An antibody Fv against a bacterial BrnT family toxin

The target is a BrnT family toxin from bacteria: MYNKLRIVFDPEKDKQNQIKHQGVSLIEAVDFDWCEAVYIKDKRRDYGEHRVIAFGILNNRLFVVVFVDRENERRVISLRKANFREVKRYAQT

The starting Fv, with VH and VL each numbered sequentially, is: VH: EVQLVQSGAEVKKPGESLKISCKGSGYTFTFAHSGWVRQMPGKGLEWMGVINFQSLRARYSPSFQGQVTISADKSISTAYLQWSSLKASDTAMYYCARSGDPTSPGSPGISMAVWGKGTTVTVSS VL: QSVLTQPPSASGTPGQRVTISCSGSSSNIDLFPVYWYQQLPGTAPKLFIYRNKNRPSGVPDRFSGSKSGTSASLAISGLRSEDEADYYCAALDLSLNDRVFGTGTKVTVL

Folding the sequences together gives this model.
């Protein structure tokens, strides 16, 4: 099952992500280390769907990904570098 | 159960090419990373590089950049390590390793949790 | 010449506690989780500790990992003859563009 998940994203969300997050494109999530990531349910709002937050390595840096899984797709909503506090917390876990 | 099956021992001469393989069986995780590790006789472990099965992009440690090629064929869950021209100093044991398969969403995978038994490469005149 | 330095050897008698250090820097251990591998003679490495302190299924609880600042430690309590092996720490390193192994420690059971 997990072997068939593919990364997808909304092109408009990608444009917004690049503006907000120093040019980071959602396509970079293909190289995100999903296997070793730390996952947390995103309960900050009622999105009508189960969003998940992942903390994991991309290009030797800690990144934060928000996504939703549906059938064979992982829909990436945002992707950003982790801040210093998040990096230190990740290093200690 | 996930297993990594590496190709058999190789005896080669300097200047020859070589491509060794590491096939995963029972492996079902699309986002797996497959790494290669060199161990020279009597020495420690050296990280060579890694390939992402989703993107098929490889990364290399500085000592191995330009010295080897890491590639993969995800349709058969196989990673490859390749030399265009072997040197005697390439004589070593070569292990492949992969990230472990997470059992459920919210459970972290485990870095380089699954290892092959190694491929002995001997390069001599 | 690894950026992760370990003592070349450590020893103890059966039942003793042996501790192995892994010394790194602000570019590796301070920023990234530490992993530990056991390599029995003539075999492939086996993961014993992941993410600083966690044991995979099947690893005895007498193996424990810890980390403080830029250093990490593997402890083996209740030392047994089957623990005689080489032990390697590992972590990501910013300057090396990926993972790096420690220099390795040979544990001898006396």
């Amino acid at each position: 099952m997990y072997n068939k998940l593919r990364i997808v994203f909304d092109p408009e969300k990608d444009k917004q992500n690049q503006i907000k997050h120093q040019g980071v494109s959602l396509i970079e999530a293909v190289d995100f280390d999903w296997c070793e990531a730390v996952y947390i349910k995103d309960k900050r709002r009622d999105y009508g769907e189960h969003r998940v937050i992942a903390f994991g390595i991309l290009n030797n840096r800690l990144f934060v990904v928000v996504f939703v899984d549906r059938e064979n797709e992982r829909r990436v909503i945002s992707l950003r570098k982790a801040n210093f506090r998040e990096v230190k917390r990740y290093a200690q876990t | 159960e996930v297993q990594l099956v590496q190709s058999g021992a190789e005896v080669k001469k300097p200047g020859e090419s070589l491509k060794i393989s590491c096939k995963g069986s029972g492996y079902t995780f699309t986002f797996a990373h497959s790494g290669w590790v060199r161990q020279m006789p009597g020495k420690g472990l050296e990280w060579m590089g890694v390939i992402n099965f989703q993107s098929l992009r490889a990364r290399y440690s500085p000592s191995f950049q330009g010295q080897v090629t890491i590639s993969a064929d995800k349709s058969i869950s196989t990673a490859y390590l390749q030399w265009s021209s072997l040197k005697a100093s390439d004589t070593a044991m070569y292990y492949c390793a992969r990230s472990g398969d997470p059992t459920s969403p919210g459970s972290p995978g485990i870095s380089m949790a699954v290892w092959g038994k190694g491929t002995t490469v001997t390069v001599s005149s | 010449q690894s950026v992760l330095t370990q003592p070349p050897s450590a020893s103890g008698t059966p039942g003793q506690r042996v501790t192995i250090s892994c010394s790194g820097s602000s570019s590796n251990i301070d920023l990234f989780p530490v992993y530990w591998y056991q390599q029995l003679p003539g075999t492939a490495p086996k993961l014993f500790i992941y993410r600083n302190k966690n044991r995979p299924s099947g690893v005895p609880d007498r193996f424990s990992g810890s980390k403080s600042g830029t250093s990490a430690s593997l402890a083996i309590s209740g030392l047994r003859s089957e623990d005689e092996a080489d032990y390697y720490c590992a972590a990501l390193d910013l300057s090396l563009n990926d993972r790096v192994f420690g220099t390795g420690t040979k544990v001898t059971v006396l």

All structures and outcomes here are computed predictions, and none has been tested at the bench.

We begin with VH Gln54Glu + VH Gly109Ser, and computed binding goes down sharply. In the starting design, our current lead, VH Gln54 rests against the target's Val30, and VH Gly109 makes a backbone-to-backbone hydrogen bond with the target's Cys35. The variant cannot be placed reliably. A new charge beside a valine could be responsible, as could a side chain where two backbones meet.

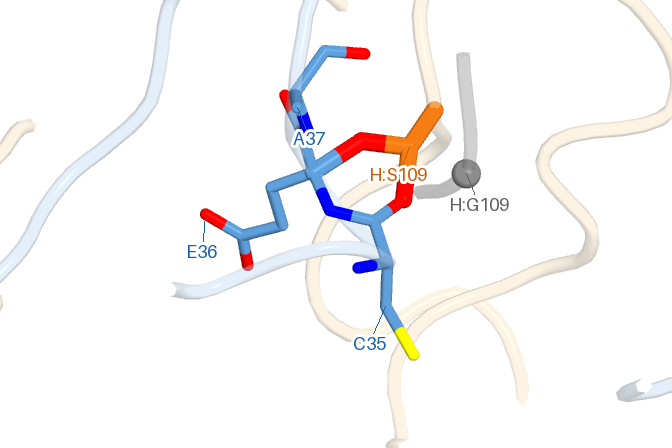
VH Gly109Ser near target Cys35, Glu36 and Ala37, with the old residue in gray, the new in orange and the target in blue. Throughout, dashed lines are the polar contacts of just the one model drawn; the text counts only contacts that most of the models share.

Next, VH Ala58Thr + VH Gly109Thr + VL Asp30Glu underperforms badly in silico, again with an uncertain pose. VH Ala58 has no lasting contact, while VL Asp30 forms a salt bridge with the target's Lys88. Glutamate keeps that charge, so suspicion falls on the branched threonine at VH 109, though it is not tested alone.

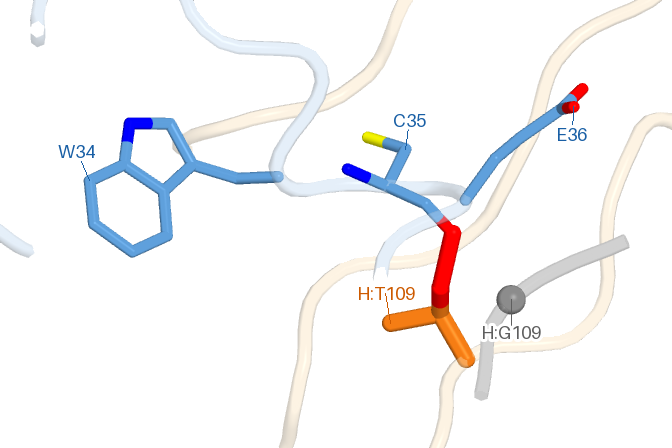
VH Gly109Thr beside target Trp34, Cys35 and Glu36.

For VH Phe29Ser + VH Phe31Tyr + VL Asp30Gly, the predicted effect is negative. In CDR-H1, VH Phe29 lies against the target's Tyr2, and VH Phe31 sits among its Leu5, Ile7, Trp34 and Arg74. The variant removes one ring, adds a hydroxyl to the other and gives up the salt bridge. No dependable pose emerges to separate these effects.

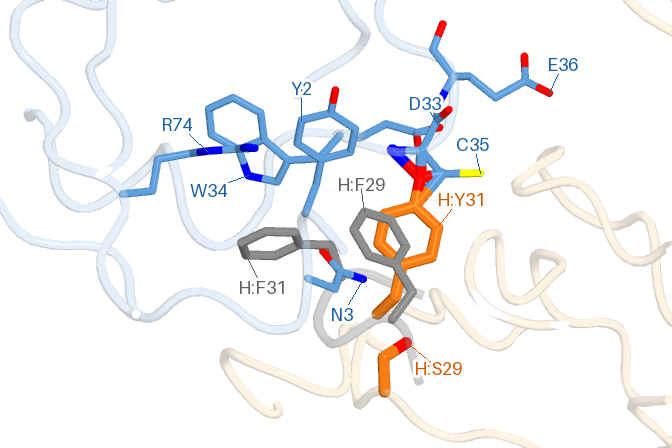
VH Phe31Tyr and VH Phe29Ser with target Tyr2, Asn3, Trp34 and Arg74.

With VH Gly106Trp + VH Pro108Phe, computed binding falls steeply. These CDR-H3 residues only graze the target, VH Gly106 at Tyr39 and VH Pro108 at Cys35 and Ala37. Large rings might fill such gaps, but the placement becomes unreliable, perhaps because the loop needs its glycine or proline to keep its shape.

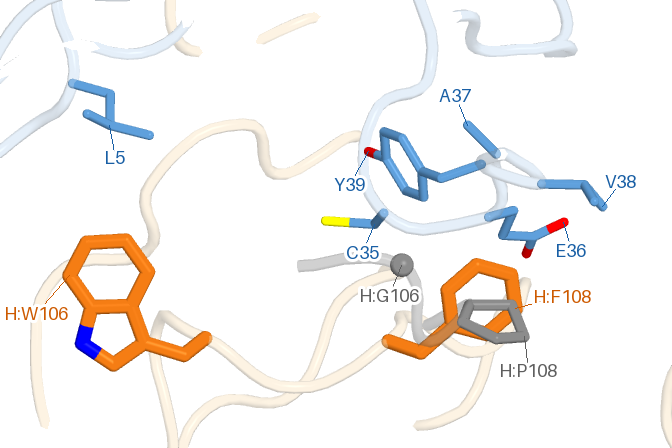
VH Pro108Phe and VH Gly106Trp near target Cys35, Ala37 and Tyr39.

VH Phe31Asn + VL Pro33Leu has a strongly negative predicted effect and yields no trustworthy complex. Asparagine brings a polar amide to a largely hydrophobic patch, while leucine replaces the rigid CDR-L1 proline that rests on the target's Tyr90. Either could matter.

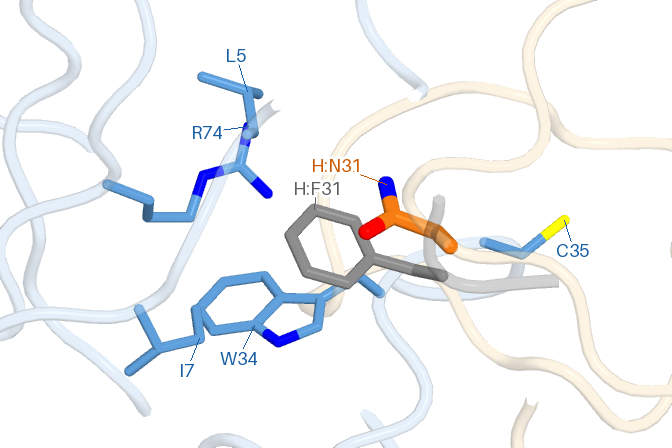
VH Phe31Asn laid onto the earlier pose, with target Leu5, Ile7, Trp34 and Arg74.

Then comes VH Phe29Leu + VH Ser99Val, which underperforms by a wide margin in silico. VH 29 loses its ring beside the target's Tyr2, and the small VH Ser99, against the target's Cys35, becomes branched. Crowding is plausible, but the pose is too uncertain to show it.

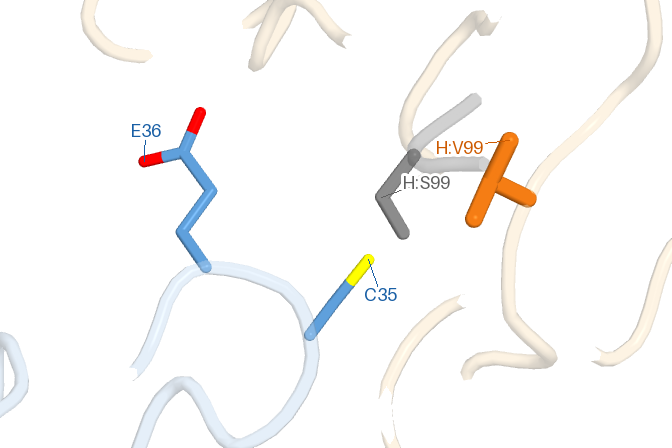
VH Ser99Val next to target Cys35 and Glu36.

VH Thr103Asp + VL Asn52Pro leaves computed binding about level. VH 103 has no stable contact either way. In CDR-L2, proline loses the hydrogen bonds from VL Asn52 to the backbone of the target's Ala91 and Thr93. The pose shifts: VH Gly109 lets go of the target's Cys35, while VH Arg59 gains a salt bridge to its Asp33 and VH Pro108 meets its Tyr39. Gains appear to offset losses, and the starting design remains the current lead.

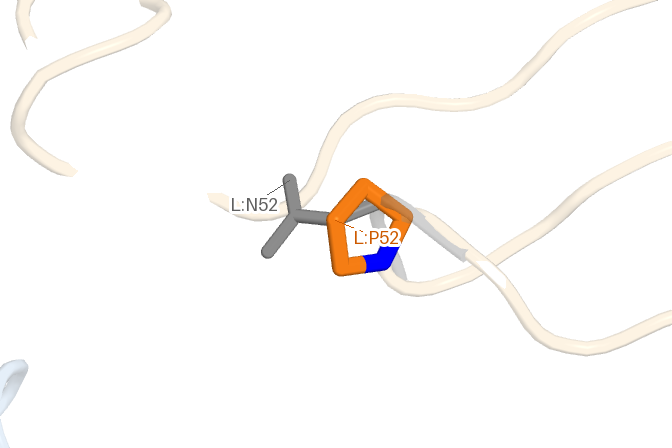
VL Asn52Pro with the old binder laid onto the new pose, and no target residue close enough to draw.

For VH Ser107Asp + VL Phe32Ile, computed binding goes far down, and the Fv finds no settled position. VH Ser107 only brushes the target's Tyr39, whereas VL Phe32 lies against its Ile57. The new charge may be unwelcome, or isoleucine may be a poor substitute for a flat ring.

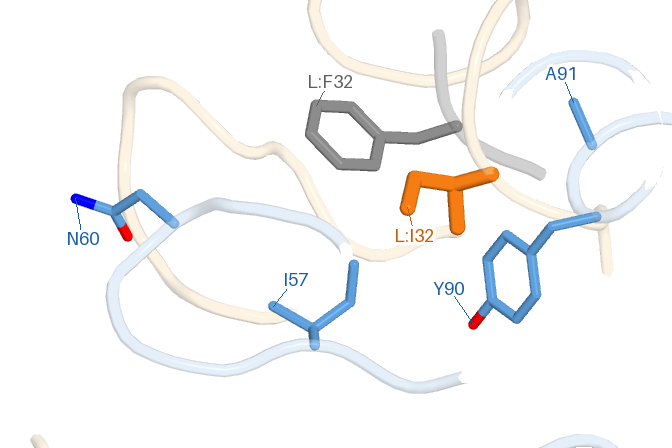
VL Phe32Ile with target Ile57, Asn60, Tyr90 and Ala91.

Now take VH Phe31Gly + VH His33Lys + VL Asn97Asp, which outperforms the current lead in silico. VH Gly31 gives up the ring's hydrophobic contacts, and VH Lys33 only skims the target's Asp31 and Asp33, although its charge suits them. VL Asp97 preserves the hydrogen bonds to the target's Asn60. Elsewhere, VH Arg57 gains a salt bridge to the target's Glu28, VH Arg59 reaches its Asn59, and VH Thr30 moves its backbone-directed hydrogen bond from the target's Asn3 to Leu5. The interface may simply settle better, with no single mutation shown to be the cause. All three carry forward in the new current lead.

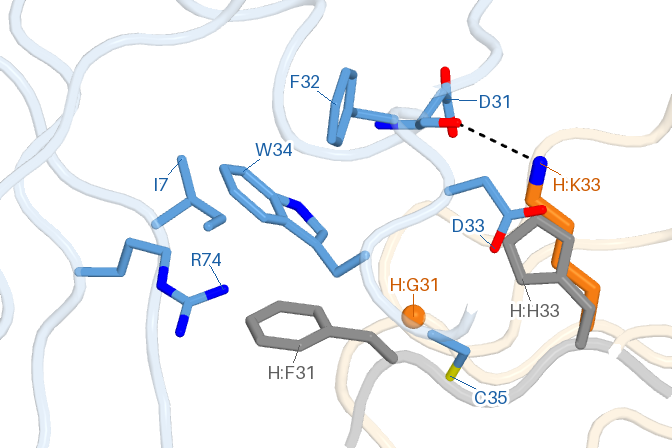
VH Phe31Gly and VH His33Lys with target Ile7, Asp31, Asp33 and Trp34.

The predicted effect of VH Ser107Gln + VL Arg51Asn is strongly negative. In the current lead, the backbone of VH Ser107 hydrogen-bonds to the target's Tyr2, and VL Arg51 lies along its Tyr90 and Thr93, hydrogen-bonding to both. Asparagine is probably too short to do the same, though no reliable pose confirms this.

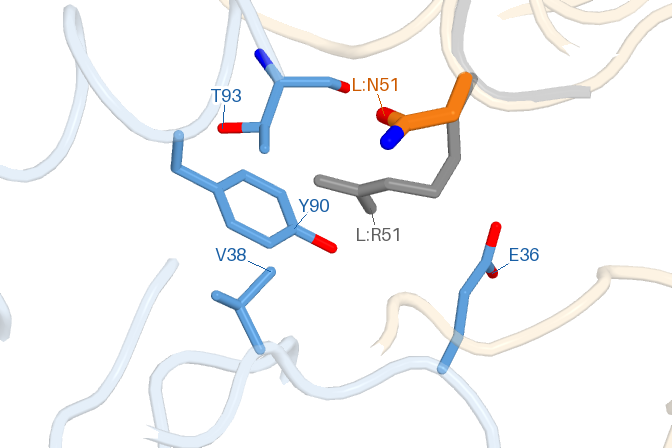
VL Arg51Asn laid onto the earlier pose, with target Glu36, Tyr90 and Thr93.

VH Ser107Glu + VH Gly109Ser also underperforms heavily in silico, without a credible placement. Both original residues bond to the target through their backbones, at its Tyr2 and Cys35. Every enlargement at either position has accompanied a large drop, suggesting little spare room, though other mutations were always present.

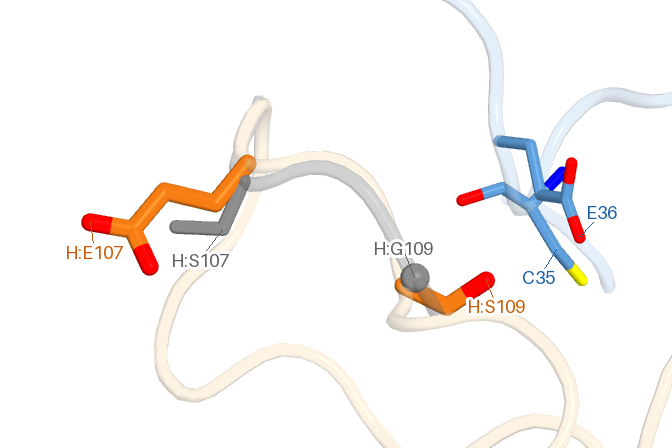
VH Gly109Ser and VH Ser107Glu near target Cys35 and Glu36.

With VH Pro105Glu + VL Tyr35Ser + VL Leu92Phe, computed binding drops substantially and the pose becomes doubtful. VH Pro105 has no persistent contact but may stiffen CDR-H3. Serine is unlikely to match VL Tyr35's reach to the target's Glu36, and phenylalanine may crowd the target's Ile57 and Asn60, where VL Leu92 fits.

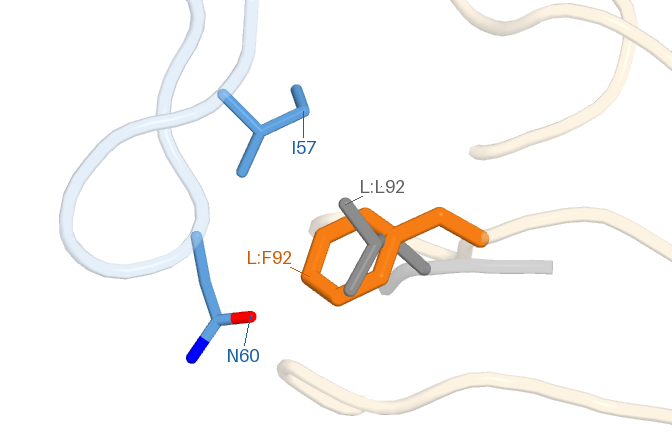
VL Leu92Phe beside target Ile57 and Asn60.

VH Gly31Met + VH Lys33His + VH Asp101Asn makes no appreciable difference in silico. VH Met31 leans on the target's Trp34, the restored VH His33 meets its Asp33, and VH 101 stays out of contact. Closer contact brings no net gain here, so we keep the current lead.

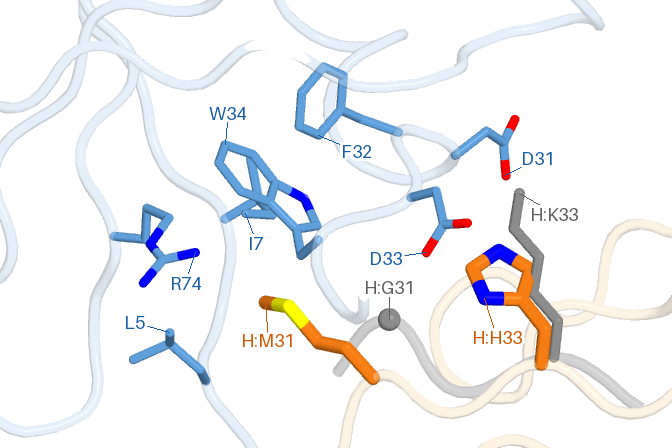
VH Gly31Met and VH Lys33His with target Asp31, Asp33 and Trp34.

For VH Gln54Tyr + VH Thr103Lys, the predicted effect is positive. In CDR-H2, VH Gln54 had only a light touch on the target. Tyrosine covers the target's Ile7 and Val30 and hydrogen-bonds to the Ile7 backbone, a good use of a hydrophobic ring with a polar tip. VH Lys103 makes no regular contact, and VH Pro108 loses touch with the target's Glu36. Tyrosine is the likelier contributor, but both mutations enter the current lead.

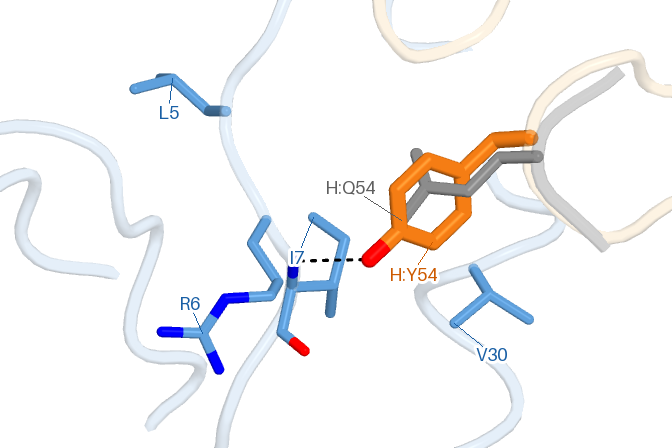
VH Gln54Tyr with target Leu5, Arg6, Ile7 and Val30.

Computed binding goes up with VH Phe29Tyr + VH Gly106Thr. VH Phe29 had been resting on the target's Asn3, and tyrosine now lies against its Tyr2 and Cys35. VH Thr106 reaches the target's Tyr39 and Phe67, where glycine made no stable contact. So glycine is dispensable here, and a modest side chain may fit where tryptophan might not. The VH Pro105 backbone also gains a hydrogen bond to the target's Arg74, and VH Ser111 one to its Glu36. This variant becomes the current lead.

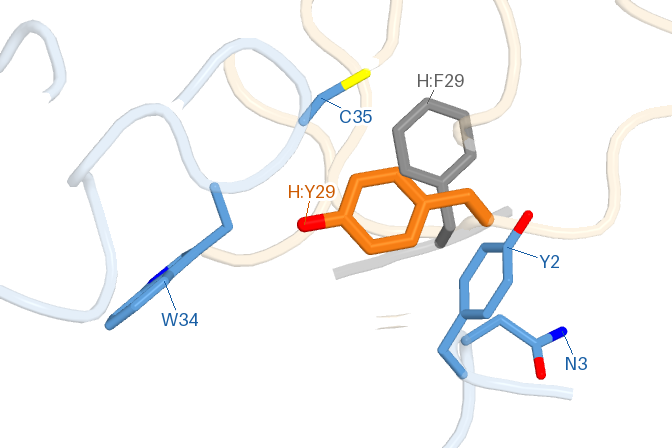
VH Phe29Tyr with target Tyr2, Asn3, Trp34 and Cys35.

VH Thr30Asp + VH Ser99Tyr + VL Arg51Tyr underperforms severely in silico, leaving no convincing pose. VH Thr30 hydrogen-bonds to the backbone of the target's Asn3, VH Ser99 sits lightly by its Cys35, and VL Arg51 holds its Tyr90 and Thr93. As with valine at VH 99 and asparagine at VL 51, the result hints that a small residue suits the former and arginine the latter.

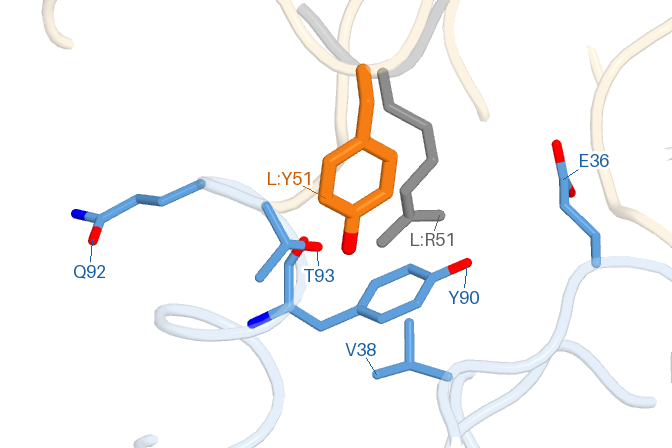
VL Arg51Tyr laid onto the earlier pose, with target Glu36, Tyr90 and Thr93.

With VH Ser111Gly + VL Asp30Gly, computed binding goes down. VH 111 loses its hydrogen bond to the target's Glu36, and VL 30 loses its salt bridge to the target's Lys88. VH Arg59 also drops its hydrogen bond to the target's Asn59. These lost polar contacts plausibly explain the decline, and neither mutation is kept.

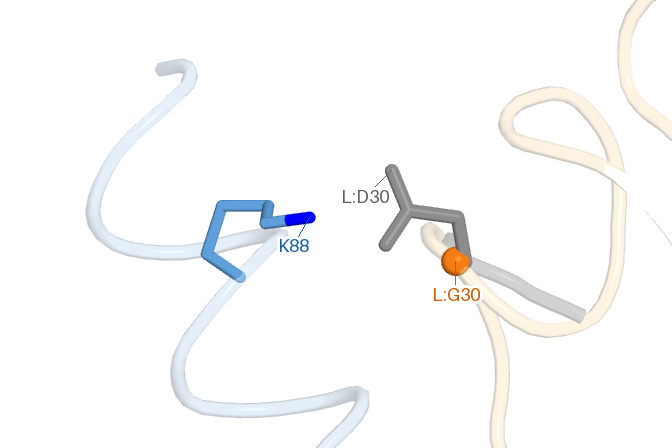
VL Asp30Gly beside target Lys88.

The best design overall is therefore the current lead, which far outperforms the start in silico and has a confidently predicted interface. It carries VH Phe29Tyr + VH Phe31Gly + VH His33Lys + VH Gln54Tyr + VH Thr103Lys + VH Gly106Thr + VL Asn97Asp.

Its sequence is: VH: EVQLVQSGAEVKKPGESLKISCKGSGYTYTGAKSGWVRQMPGKGLEWMGVINFYSLRARYSPSFQGQVTISADKSISTAYLQWSSLKASDTAMYYCARSGDPKSPTSPGISMAVWGKGTTVTVSS VL: QSVLTQPPSASGTPGQRVTISCSGSSSNIDLFPVYWYQQLPGTAPKLFIYRNKNRPSGVPDRFSGSKSGTSASLAISGLRSEDEADYYCAALDLSLDDRVFGTGTKVTVL

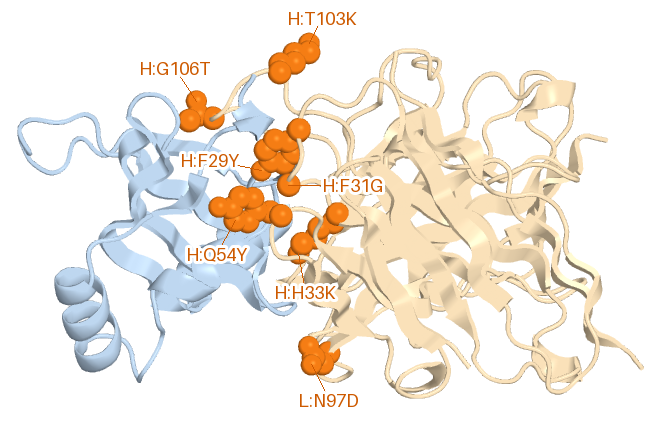
The whole final complex, with the target pale blue, the binder pale orange and the side chains that differ from the start as orange spheres.

So what does this target want? The predictions favor tyrosine at VH 54 against the target's Ile7 and Val30, tyrosine at VH 29 against its Tyr2 and Cys35, and threonine at VH 106 against its Tyr39 and Phe67. VH 31 needs no large side chain. The target's acidic Glu28, Asp31 and Asp33 are met by basic VH Arg57 and VH Lys33, and its Glu36 by the hydroxyl of VH Ser111. On the light chain, the predictions favor VL Asp30 facing the target's Lys88, VL Phe32 and VL Leu92 against its Ile57, VL Pro33 and VL Arg51 at its Tyr90, and a hydrogen-bonding residue at VL 97 for its Asn60.

They disfavor enlarging VH Ser99, VH Ser107 or VH Gly109, putting large rings at VH 106 and 108 together, and stripping away the polar partners of the target's Glu36 and Lys88. Since every variant combines mutations, each preference remains an inference.